Nanobody substitutions against a glyoxalase

The target is a glyoxalase, or possibly one domain of it. The binder is a nanobody whose loops, CDR1 to CDR3, sit on a supporting framework. Binding effects and structures here are model predictions, and experiments might disagree.

Target sequence: MDIKLELVAVPVTDVDRAKAFYERVGFHADHDVTVSEEIRFVQLTPPGSACSIALGKGLTRMAPGSLDNMQVVVEDIEEAHADLRARGIEVTEIMDMPWGSFVYFSDPDGNGWAVQQTKPRTAR

Starting nanobody: EVQLQASGGGLVQAGGSLRLSCAASRSILDFIVMGWYRQAPGKQRELVASIDRYGDTYYPDSVKGRFAISRDNAENTVYLQMNSLKPEDTAVYYCNTITSKSREFWGQGTQVTVSS

Predicted structure:
């Protein structure tokens, strides 16, 4: 059986604000559909990822901001850190750990993200 | 909102030891990671130790074997034991944490001065 994670709902209070935030991080908005006053669906995909996130009204019963430590990988954490800061994203300092180097950010509702470089960085 | 109180700095002779403390305003069990950074005048801030929620630790080569980070969950405090101190270790030391909401909080600095 070949199973791929396809879509993860991210619970937010303000769909437009969240969409703009994730687009600023670099996600591409593939779909933005209003089904009714109560239901809206926005799909965004990180660059180079097959898995997407979904924002919307009526999409999930999770409390807004309740996701912790959504995790993406990059080739170069220093480059990613600089790029996210240049985009105006508030990101943490680079934190090195035995299994990788990390920076963290949160969306406007408090949903948390980790950006990981899995291979040790060659510190100078 | 997290408040961190760093303390334990001071003046010490080369080869000496100091123990820094970082007390948190809430339970440290919910933090992803806590770390110690240092910054000397005119230099970039650098990580010198980290400890995650599982107790795994990291040290850069410049301090590995001389520094040890530990935590006391009951006291919501993280420690940095600094041994075999060198003049190059002279810096302002800062603790920080990243919470489960991916938010970063910093303590105020504590000065460590290592004389020859």
């Amino acid at each position: 059986m070949d199973i791929k994670l396809e879509l993860v709902a991210v619970p937010v209070t303000d769909v437009d604000r969240a969409k703009a935030f994730y687009e600023r991080v670099g996600f591409h908005a593939d779909h933005d559909v209003t089904v009714s006053e109560e239901i809206r669906f926005v799909q965004l995909t990180p660059p180079g990822s097959a898995c997407s996130i979904a924002l919307g009204k009526g999409l999930t019963r999770m409390a807004p901001g309740s996701l912790d430590n959504m995790q993406v990988v990059v080739e170069d954490i220093e480059e990613a850190h600089a790029d996210l800061r240049a985009r105006g994203i508030e990101v943490t300092e680079i934190m090195d750990m035995p299994w990788g180097s990390f920076v963290y950010f949160s969306d406007p509702d408090g949903n948390g993200w980790a950006v990981q470089q899995t291979k040790p960085r060659t510190a100078r | 909102e997290v408040q961190l109180q760093a303390s334990g700095g001071g003046l010490v002779q080369a080869g000496g030891s100091l123990r820094l403390s970082c007390a948190a305003s809430r339970s440290i069990l919910d933090f992803i990671v806590m770390g110690w950074y240092r910054q000397a005048p005119g230099k970039q801030r650098e990580l010198v130790a980290s400890i995650d929620r599982y107790g795994d630790t990291y040290y850069p080569d410049s301090v590995k074997g001389r520094f040890a980070i530990s935590r006391d969950n009951a006291e919501n405090t993280v420690y940095l034991q600094m041994n075999s101190l060198k003049p190059e270790d002279t810096a302002v030391y800062y603790c920080n944490t990243i919470t489960s909401k991916s938010r970063e909080f910093w303590g105020q600095g504590t000065q460590v001065t290592v004389s020859s």

The site covers the target's strands and loops from Glu90 to Trp99, Tyr104 to Ser106 and Gly112 to Ala114, plus Asp68 and Asn69. It offers methionines, aromatic rings, acidic side chains and backbone groups available for hydrogen bonds.

Residues are numbered sequentially along each chain, without an antibody numbering scheme. Every substitution is in the nanobody, and each mutant is built from and compared with the incumbent, the best design so far.

1. Q: True or false: the mutant with serine 50 to glycine, aspartate 52 to leucine and serine 100 to phenylalanine binds less tightly than the starting design. A: True, it is predicted to bind far less tightly, and the start remains the incumbent. In CDR2, Ser50 hydrogen-bonds to the backbone of target Asp96, and Asp52 rests against target Trp99. CDR3's Ser100 only grazes target Asp68 and Asn69. The mutant has no reliable placement, but glycine's lack of a hydroxyl is one plausible cost.

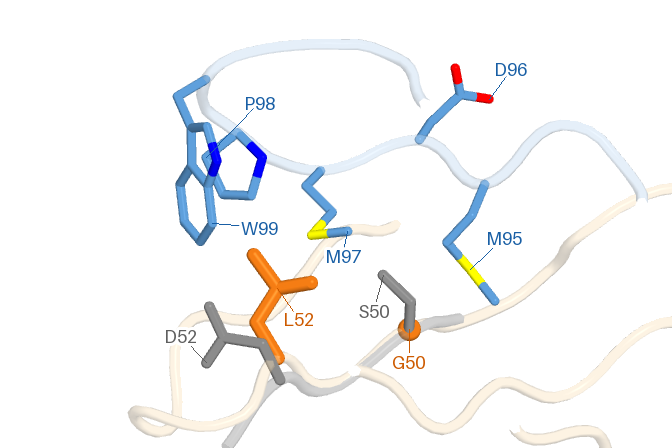
Substitutions to Leu52 and Gly50, overlaid on the earlier pose near target Asp96 and Trp99, with old side chains gray, new ones orange and target residues blue. Here and below, any dashes link polar atoms that lie close in one sampled model; a bond that most other predictions lack is treated as absent in the text.

2. Q: Could you say whether valine 33 to alanine, serine 102 to tyrosine and glutamate 104 to aspartate are together favourable? A: Yes, they are predicted to be favourable, and this mutant becomes the incumbent. In CDR3, Ser102 meets target Tyr104 and Gly112 and hydrogen-bonds to the backbone of target Trp113. The tyrosine spreads further, across target Asp68, Asn69, Tyr104, Phe105, Gly112 and Trp113, and bonds instead to that Asn69's backbone. The shorter Asp104 keeps the contact with target Thr92 and the hydrogen bond to target Glu93's backbone, while CDR1's Ala33 largely withdraws from target Met95 and Met97. Elsewhere, binder Arg103 gains target Glu90 and Ser106, and binder Lys101 loses its salt bridge to target Asp68. The ring's broad coverage may explain the gain, though no substitution is isolated.

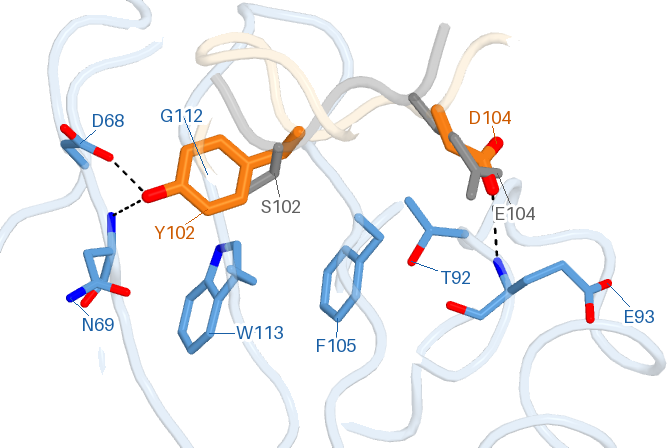
Substitutions to Tyr102 and Asp104 beside target Asn69, Thr92, Glu93 and Trp113.

3. Q: Should threonine 57 to methionine, tyrosine 58 to aspartate and aspartate 104 to histidine count as a gain of binding? A: No, predicted binding falls sharply, and the incumbent stays. CDR2's Thr57 only brushes target Pro98, but Tyr58 lies against target Asp96 and Met97. Aspartate there would put like charges together, and His104 might disturb the bond to target Glu93. With no dependable pose, both explanations are conjecture.

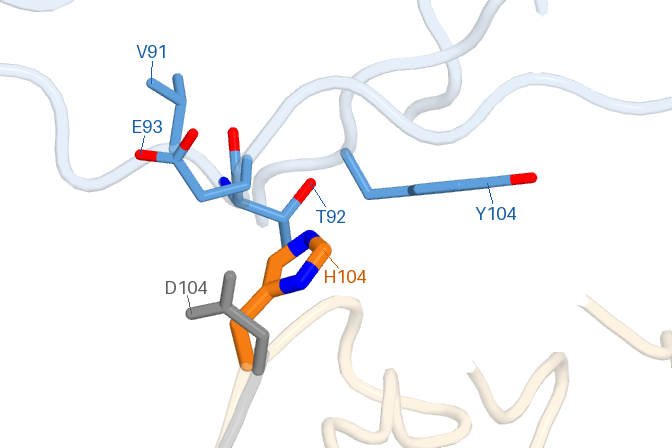
The substitution to His104, overlaid on the earlier pose near target Thr92 and Glu93.

4. Q: Aspartate 52 to tyrosine, tyrosine 58 to phenylalanine and tyrosine 102 to glycine would impair recognition. True? A: True, predicted recognition declines, so the incumbent holds. Tyr52 reaches target Met97 and Trp99, where the aspartate makes only glancing contact with the latter, and Phe58 preserves its predecessor's contacts. Gly102, however, trades the ring's whole footprint for a backbone-to-backbone hydrogen bond with target Phe105. That lost surface probably outweighs the added CDR2 contact.

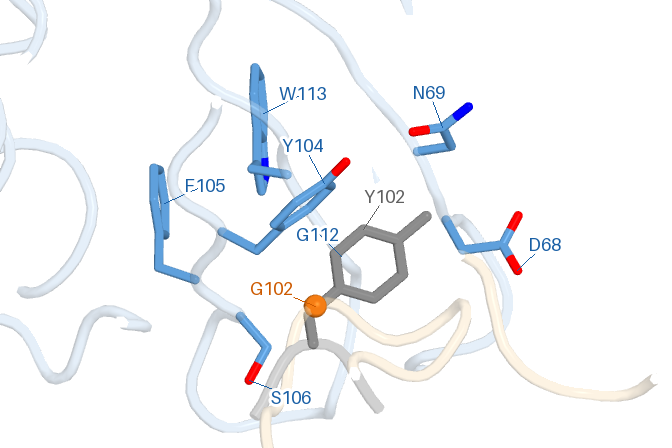
The substitution to Gly102 amid target Asn69, Tyr104, Phe105 and Trp113.

5. Q: How do glycine 35 to leucine, serine 50 to leucine and tyrosine 102 to phenylalanine affect binding strength? A: Predicted strength drops steeply, and the mutant is set aside. Its position on the target is uncertain. Gly35 and Ser50 both sit by target Met95, where leucines may be crowded. The incumbent's hydroxyls at 50 and 102, possible partners for the target backbone, also disappear.

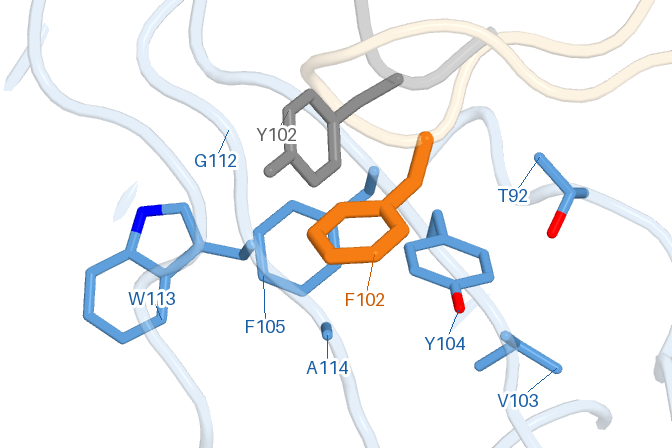
The substitution to Phe102, overlaid on the earlier pose near target Tyr104, Phe105 and Trp113.

6. Q: True or false: isoleucine 32 to tyrosine, glycine 35 to tryptophan and asparagine 96 to phenylalanine weaken binding. A: True, the predicted loss is large, and the incumbent remains. CDR1's Ile32 touches target Tyr104, while binder Gly35 and Asn96 skim target Met95. No credible complex emerges, perhaps because light contact does not mean there is room for aromatic rings.

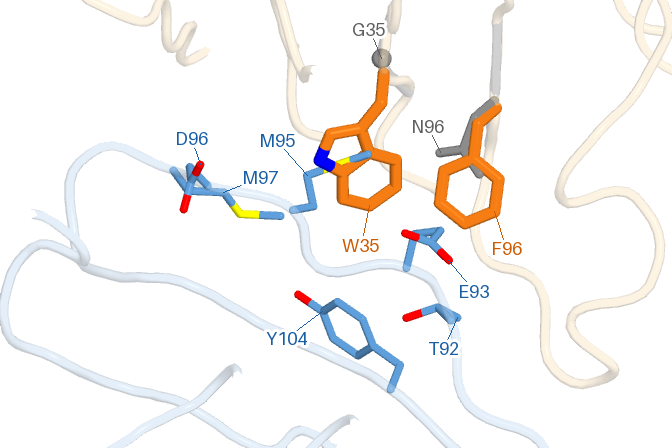
Substitutions to Trp35 and Phe96, overlaid on the earlier pose near target Glu93, Met95 and Tyr104.

7. Q: Are lysine 101 to serine, tyrosine 102 to phenylalanine and aspartate 104 to threonine a favourable set? A: No, they are predicted to be strongly unfavourable and are dropped. Lys101 scarcely reaches target Ser106, but Tyr102 and Asp104 hydrogen-bond to the backbone of target Asn69 and Glu93. Changing both polar groups may unsettle CDR3, although the mutant's placement is too doubtful to tell.

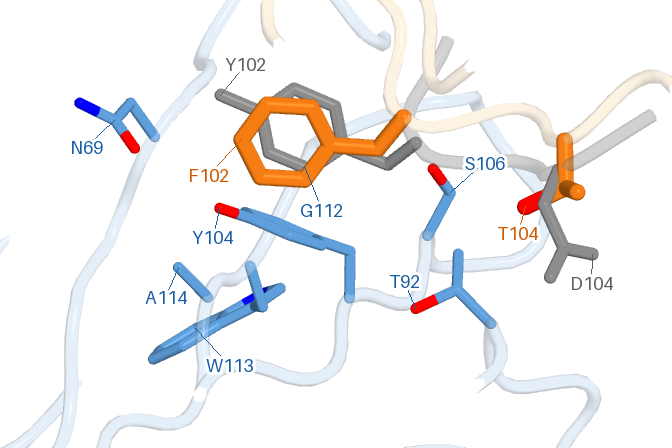
Substitutions to Phe102 and Thr104 near target Asn69, Thr92 and Trp113.

8. Q: Is the mutant with isoleucine 32 to leucine, glycine 35 to serine and tyrosine 58 to isoleucine a gain-of-binding variant? A: No, it is expected to lose much binding, leaving the incumbent in place. It finds no convincing pose. Branched isoleucine may cover target Asp96 and Met97 less well than a flat ring, and even serine could crowd position 35 near target Met95.

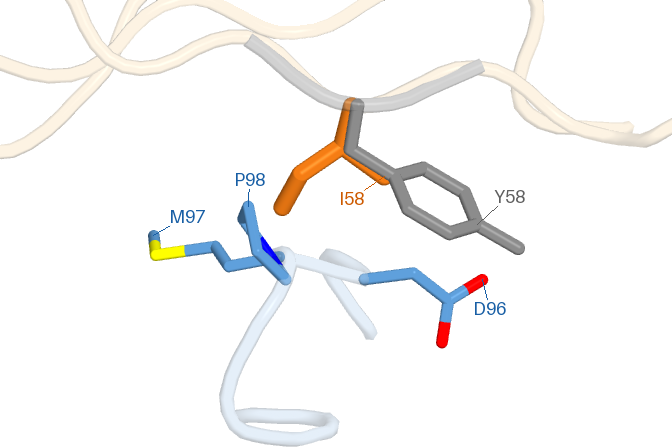
The substitution to Ile58, overlaid on the earlier pose beside target Asp96, Met97 and Pro98.

9. Q: Threonine 57 to phenylalanine, isoleucine 98 to methionine and tyrosine 102 to tryptophan would impair recognition. True? A: True, severely so in the prediction, and the incumbent stands. CDR3's Ile98 nestles against target Met95 and Tyr104. Methionine is more flexible, and tryptophan at 102 is larger and lacks the hydroxyl. Either could spoil the fit, but no trustworthy structure separates them from the change near target Pro98.

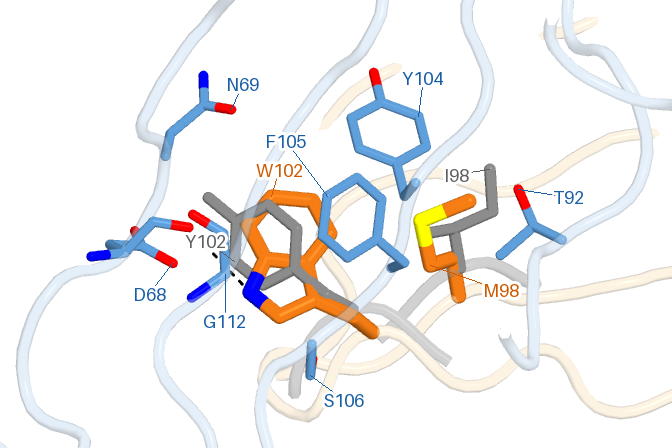
Substitutions to Trp102 and Met98 near target Asn69, Tyr104 and Phe105.

10. Q: What do alanine 33 to proline, methionine 34 to valine and tyrosine 102 to glycine do to binding strength? A: Predicted strength decreases greatly, and none is kept. Ala33 and Met34 lie at the fringe of target Met95. Mutant 4 still docks with Gly102, whereas this one cannot be placed reliably, so the CDR1 changes may add harm, perhaps through proline's constrained backbone.

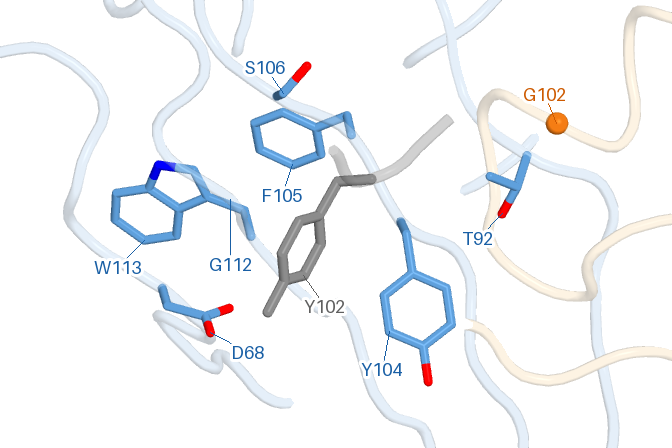
The substitution to Gly102, overlaid on the earlier pose near target Tyr104, Phe105 and Trp113.

11. Q: True or false: alanine 33 to proline, tyrosine 102 to glycine and aspartate 104 to glutamate loosen binding. A: True, modelled binding is far looser, and the incumbent continues. The pose is again unresolved. Glutamate at 104 already reaches target Thr92 and Glu93 in the starting design, so suspicion falls more on Pro33 combined with the missing ring.

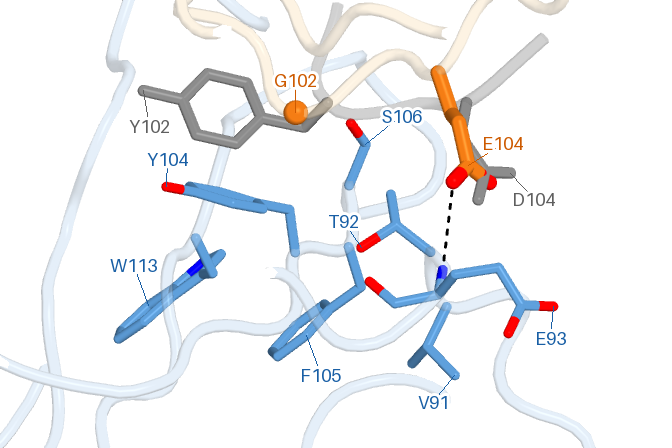
Substitutions to Gly102 and Glu104 near target Thr92, Glu93 and Phe105.

12. Q: Would you call glycine 35 to aspartate, tyrosine 58 to asparagine and tyrosine 102 to methionine favourable? A: No, they are computed to be very unfavourable and are discarded. No clear binding arrangement appears. The mutant removes the rings facing target Met97 and Tyr104 and may bury a charge beside target Met95, each a plausible penalty.

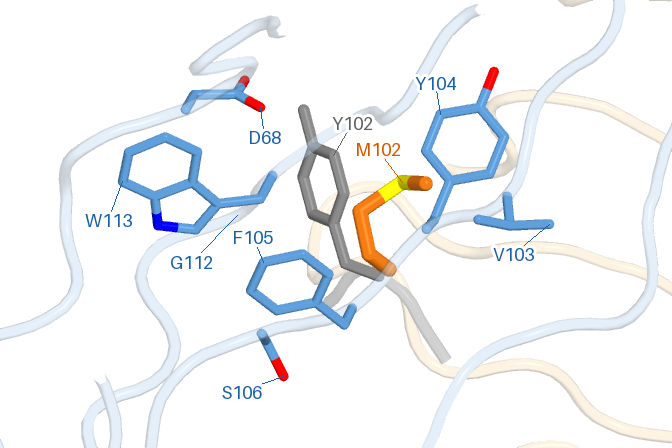
The substitution to Met102, overlaid on the earlier pose near target Asp68, Tyr104 and Trp113.

13. Q: Do isoleucine 32 to leucine, tyrosine 58 to threonine and aspartate 104 to glutamate yield a gain of binding? A: No, they bring a large predicted loss, and the incumbent survives. Leu32 and Glu104 keep their predecessors' contacts, but the small Thr58 holds only target Asp96, giving up target Met97. Binder Arg103 also loses its salt bridge to target Glu90 and hydrogen bond to target Ser106. These losses may outweigh Tyr102's new contact with target Ala114.

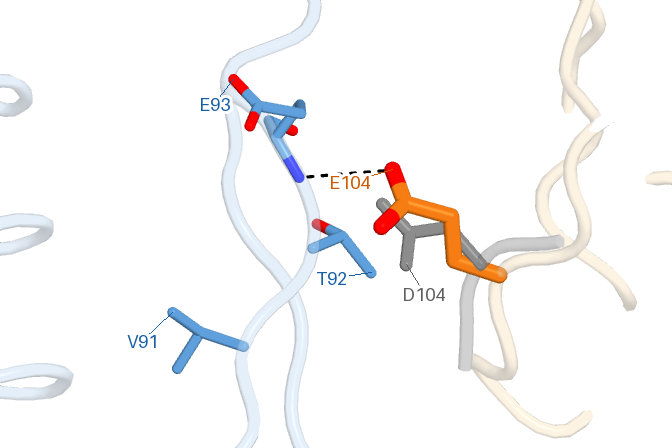
The substitution to Glu104 beside target Val91, Thr92 and Glu93.

14. Q: Alanine 33 to serine, aspartate 56 to glutamate and lysine 101 to arginine would impair recognition. True? A: True, predicted recognition suffers badly, so the incumbent is retained. The substituted positions keep much the same contacts, including position 56 against target Trp99, and do not explain the drop. Elsewhere, binder Tyr37 and Ser50 lose target Met95, and binder Ile32 loses target Tyr104. Although binder Asp52 gains target Met97, this suggests a loosened hydrophobic centre.

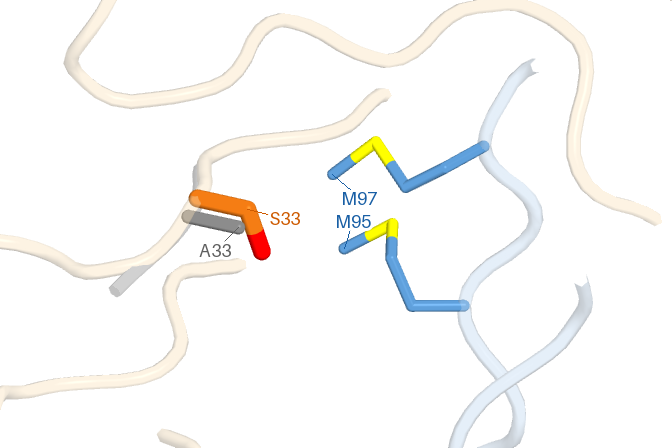
The substitution to Ser33 beside target Met95 and Met97.

15. Q: What is the impact of tyrosine 58 to methionine, lysine 101 to histidine and arginine 103 to asparagine? A: Predicted binding strength decreases heavily, and the incumbent stays. The mutant's docking is uncertain. Neutral asparagine cannot replace Arg103's salt bridge to target Glu90, and flexible methionine may be a poor stand-in for the ring over target Asp96 and Met97.

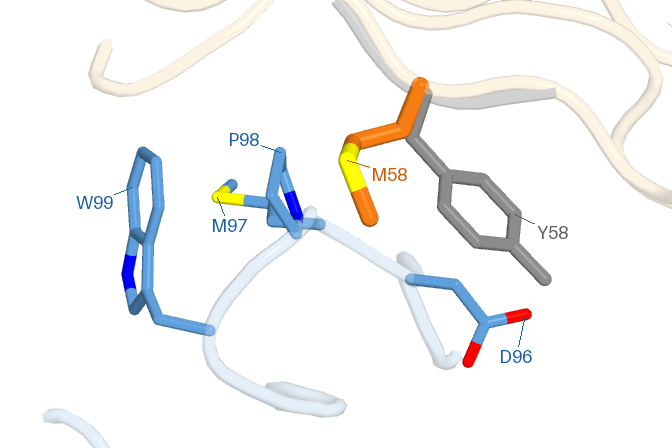
The substitution to Met58, overlaid on the earlier pose near target Asp96 and Met97.

16. Q: True or false: aspartate 56 to leucine, tyrosine 102 to glutamine and arginine 103 to alanine weaken binding. A: True, the expected weakening is large, and the mutant is rejected. Leucine could in principle suit target Trp99, but CDR3 gives up both its tyrosine ring and the charge facing target Glu90. Without a settled pose, blame cannot be divided.

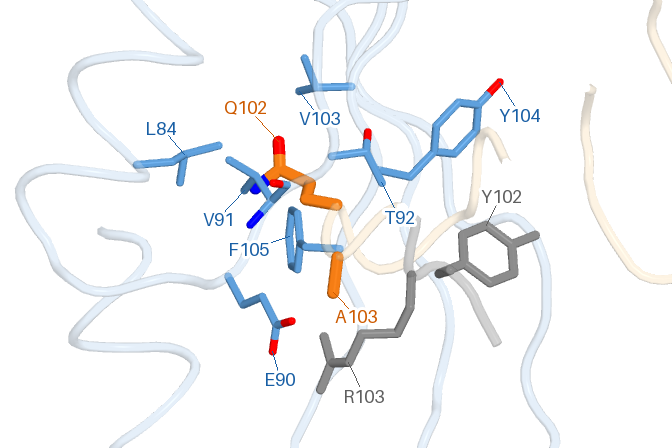
Substitutions to Gln102 and Ala103, overlaid on the earlier pose near target Glu90, Tyr104 and Phe105.

17. Q: Is it favourable to change aspartate 56 to asparagine, tyrosine 58 to leucine and tyrosine 102 to alanine? A: No, the prediction is much poorer, and the incumbent holds. Asparagine is a modest change beside target Trp99. Losing the rings over target Met97 and Tyr104 seems the likelier cost, though the modelled complex is too uncertain to confirm it.

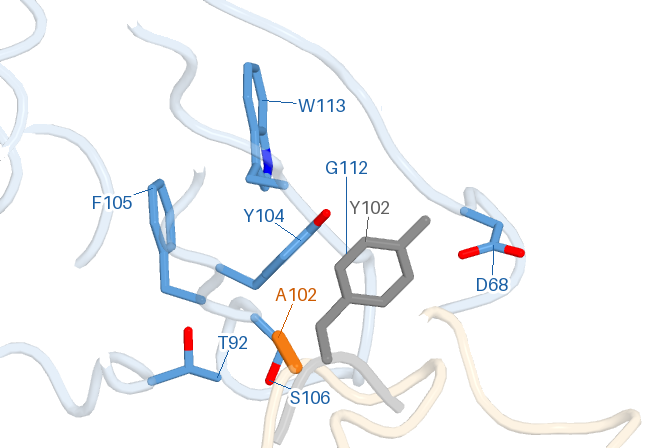
The substitution to Ala102 near target Tyr104, Phe105 and Trp113.

18. Q: Should isoleucine 32 to leucine, tyrosine 54 to aspartate and aspartate 56 to proline count as a gain of binding? A: Yes, this mutant gains predicted binding and becomes the incumbent. Asp56 meets target Trp99, while Pro56 lies against both target Pro98 and Trp99. Binder Ser50 and Asp52 also pick up target Met97. Leu32 eases away from target Tyr104, and position 54 makes no lasting contact before or after. Proline's nonpolar ring may suit the target's rings and steady CDR2, but its contribution is not isolated.

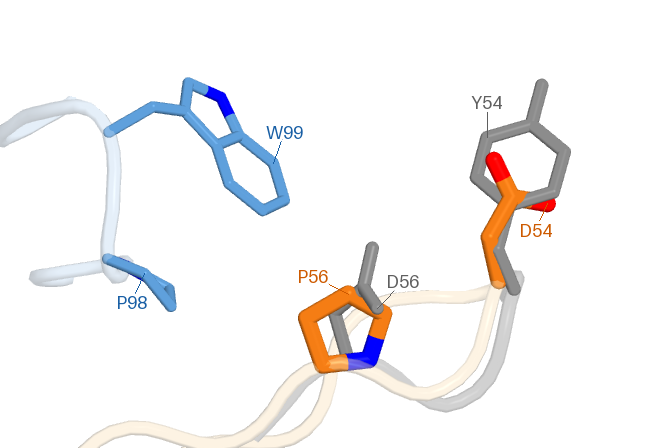
Substitutions to Pro56 and Asp54, shown with target Pro98 and Trp99.

19. Q: Threonine 57 to asparagine, tyrosine 58 to lysine and tyrosine 102 to leucine would impair recognition. True? A: True, predicted recognition is greatly impaired, and the incumbent remains. No well-defined pose results. Thr57 is marginal, at target Pro98. Lys58 might pair with target Asp96 but offers no ring to target Met97, and leucine lacks Tyr102's broad face and hydroxyl.

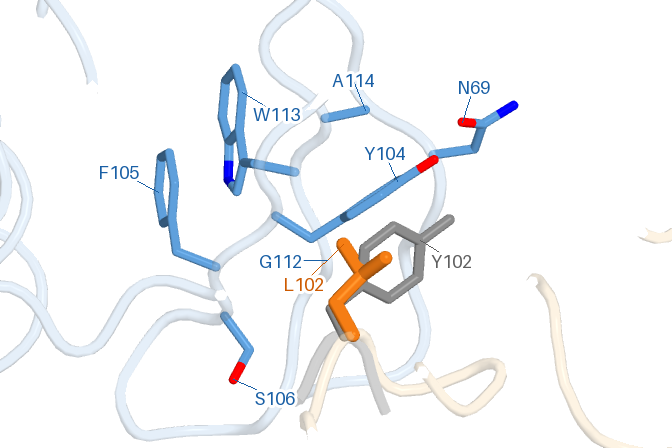
The substitution to Leu102, overlaid on the earlier pose near target Asn69, Tyr104 and Trp113.

The best design overall is mutant 18, carrying Ala33, Tyr102 and Asp104 from mutant 2 along with Leu32, Asp54 and Pro56. It is predicted to bind far better than the start, with moderate confidence in the interface.

Final nanobody: EVQLQASGGGLVQAGGSLRLSCAASRSILDFLAMGWYRQAPGKQRELVASIDRDGPTYYPDSVKGRFAISRDNAENTVYLQMNSLKPEDTAVYYCNTITSKYRDFWGQGTQVTVSS

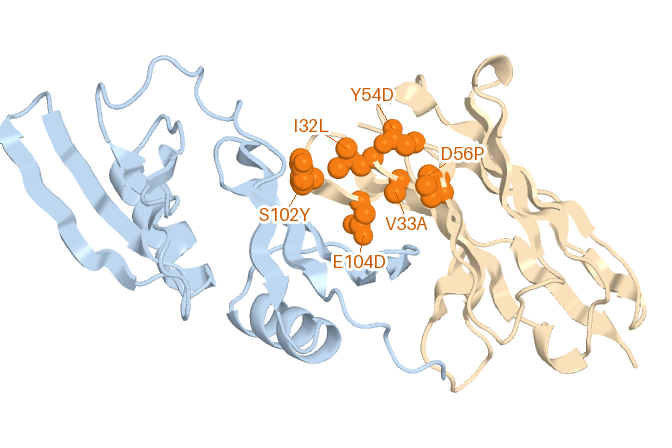
The whole final complex, with the target pale blue, the binder pale orange and side chains that differ from the start as orange spheres.

What does this target want? The predictions favor a binder that covers its stretch from Thr92 to Trp99 and the neighbouring patch around its Tyr104. In CDR3, that means tyrosine at 102, spanning the patch and bonding to target Asn69's backbone, hydrophobic Ile98 against target Met95 and Tyr104, and a short acid at 104 bonding to target Glu93's backbone.

In CDR2, they favor a small hydroxyl at 50 for target Asp96's backbone, Asp52 beside target Met97 and Trp99, proline at 56 against target Pro98 and Trp99, and a ring at 58. The unchanged framework helps too: Tyr37 and Trp106 meet target Glu93, Leu47 meets target Asp96, and Gln44 hydrogen-bonds to target Arg124.

The predictions argue against replacing Tyr102, removing the ring at 58, enlarging Gly35 or placing proline at 33. Since substitutions always come in groups, these preferences are inferences from combinations.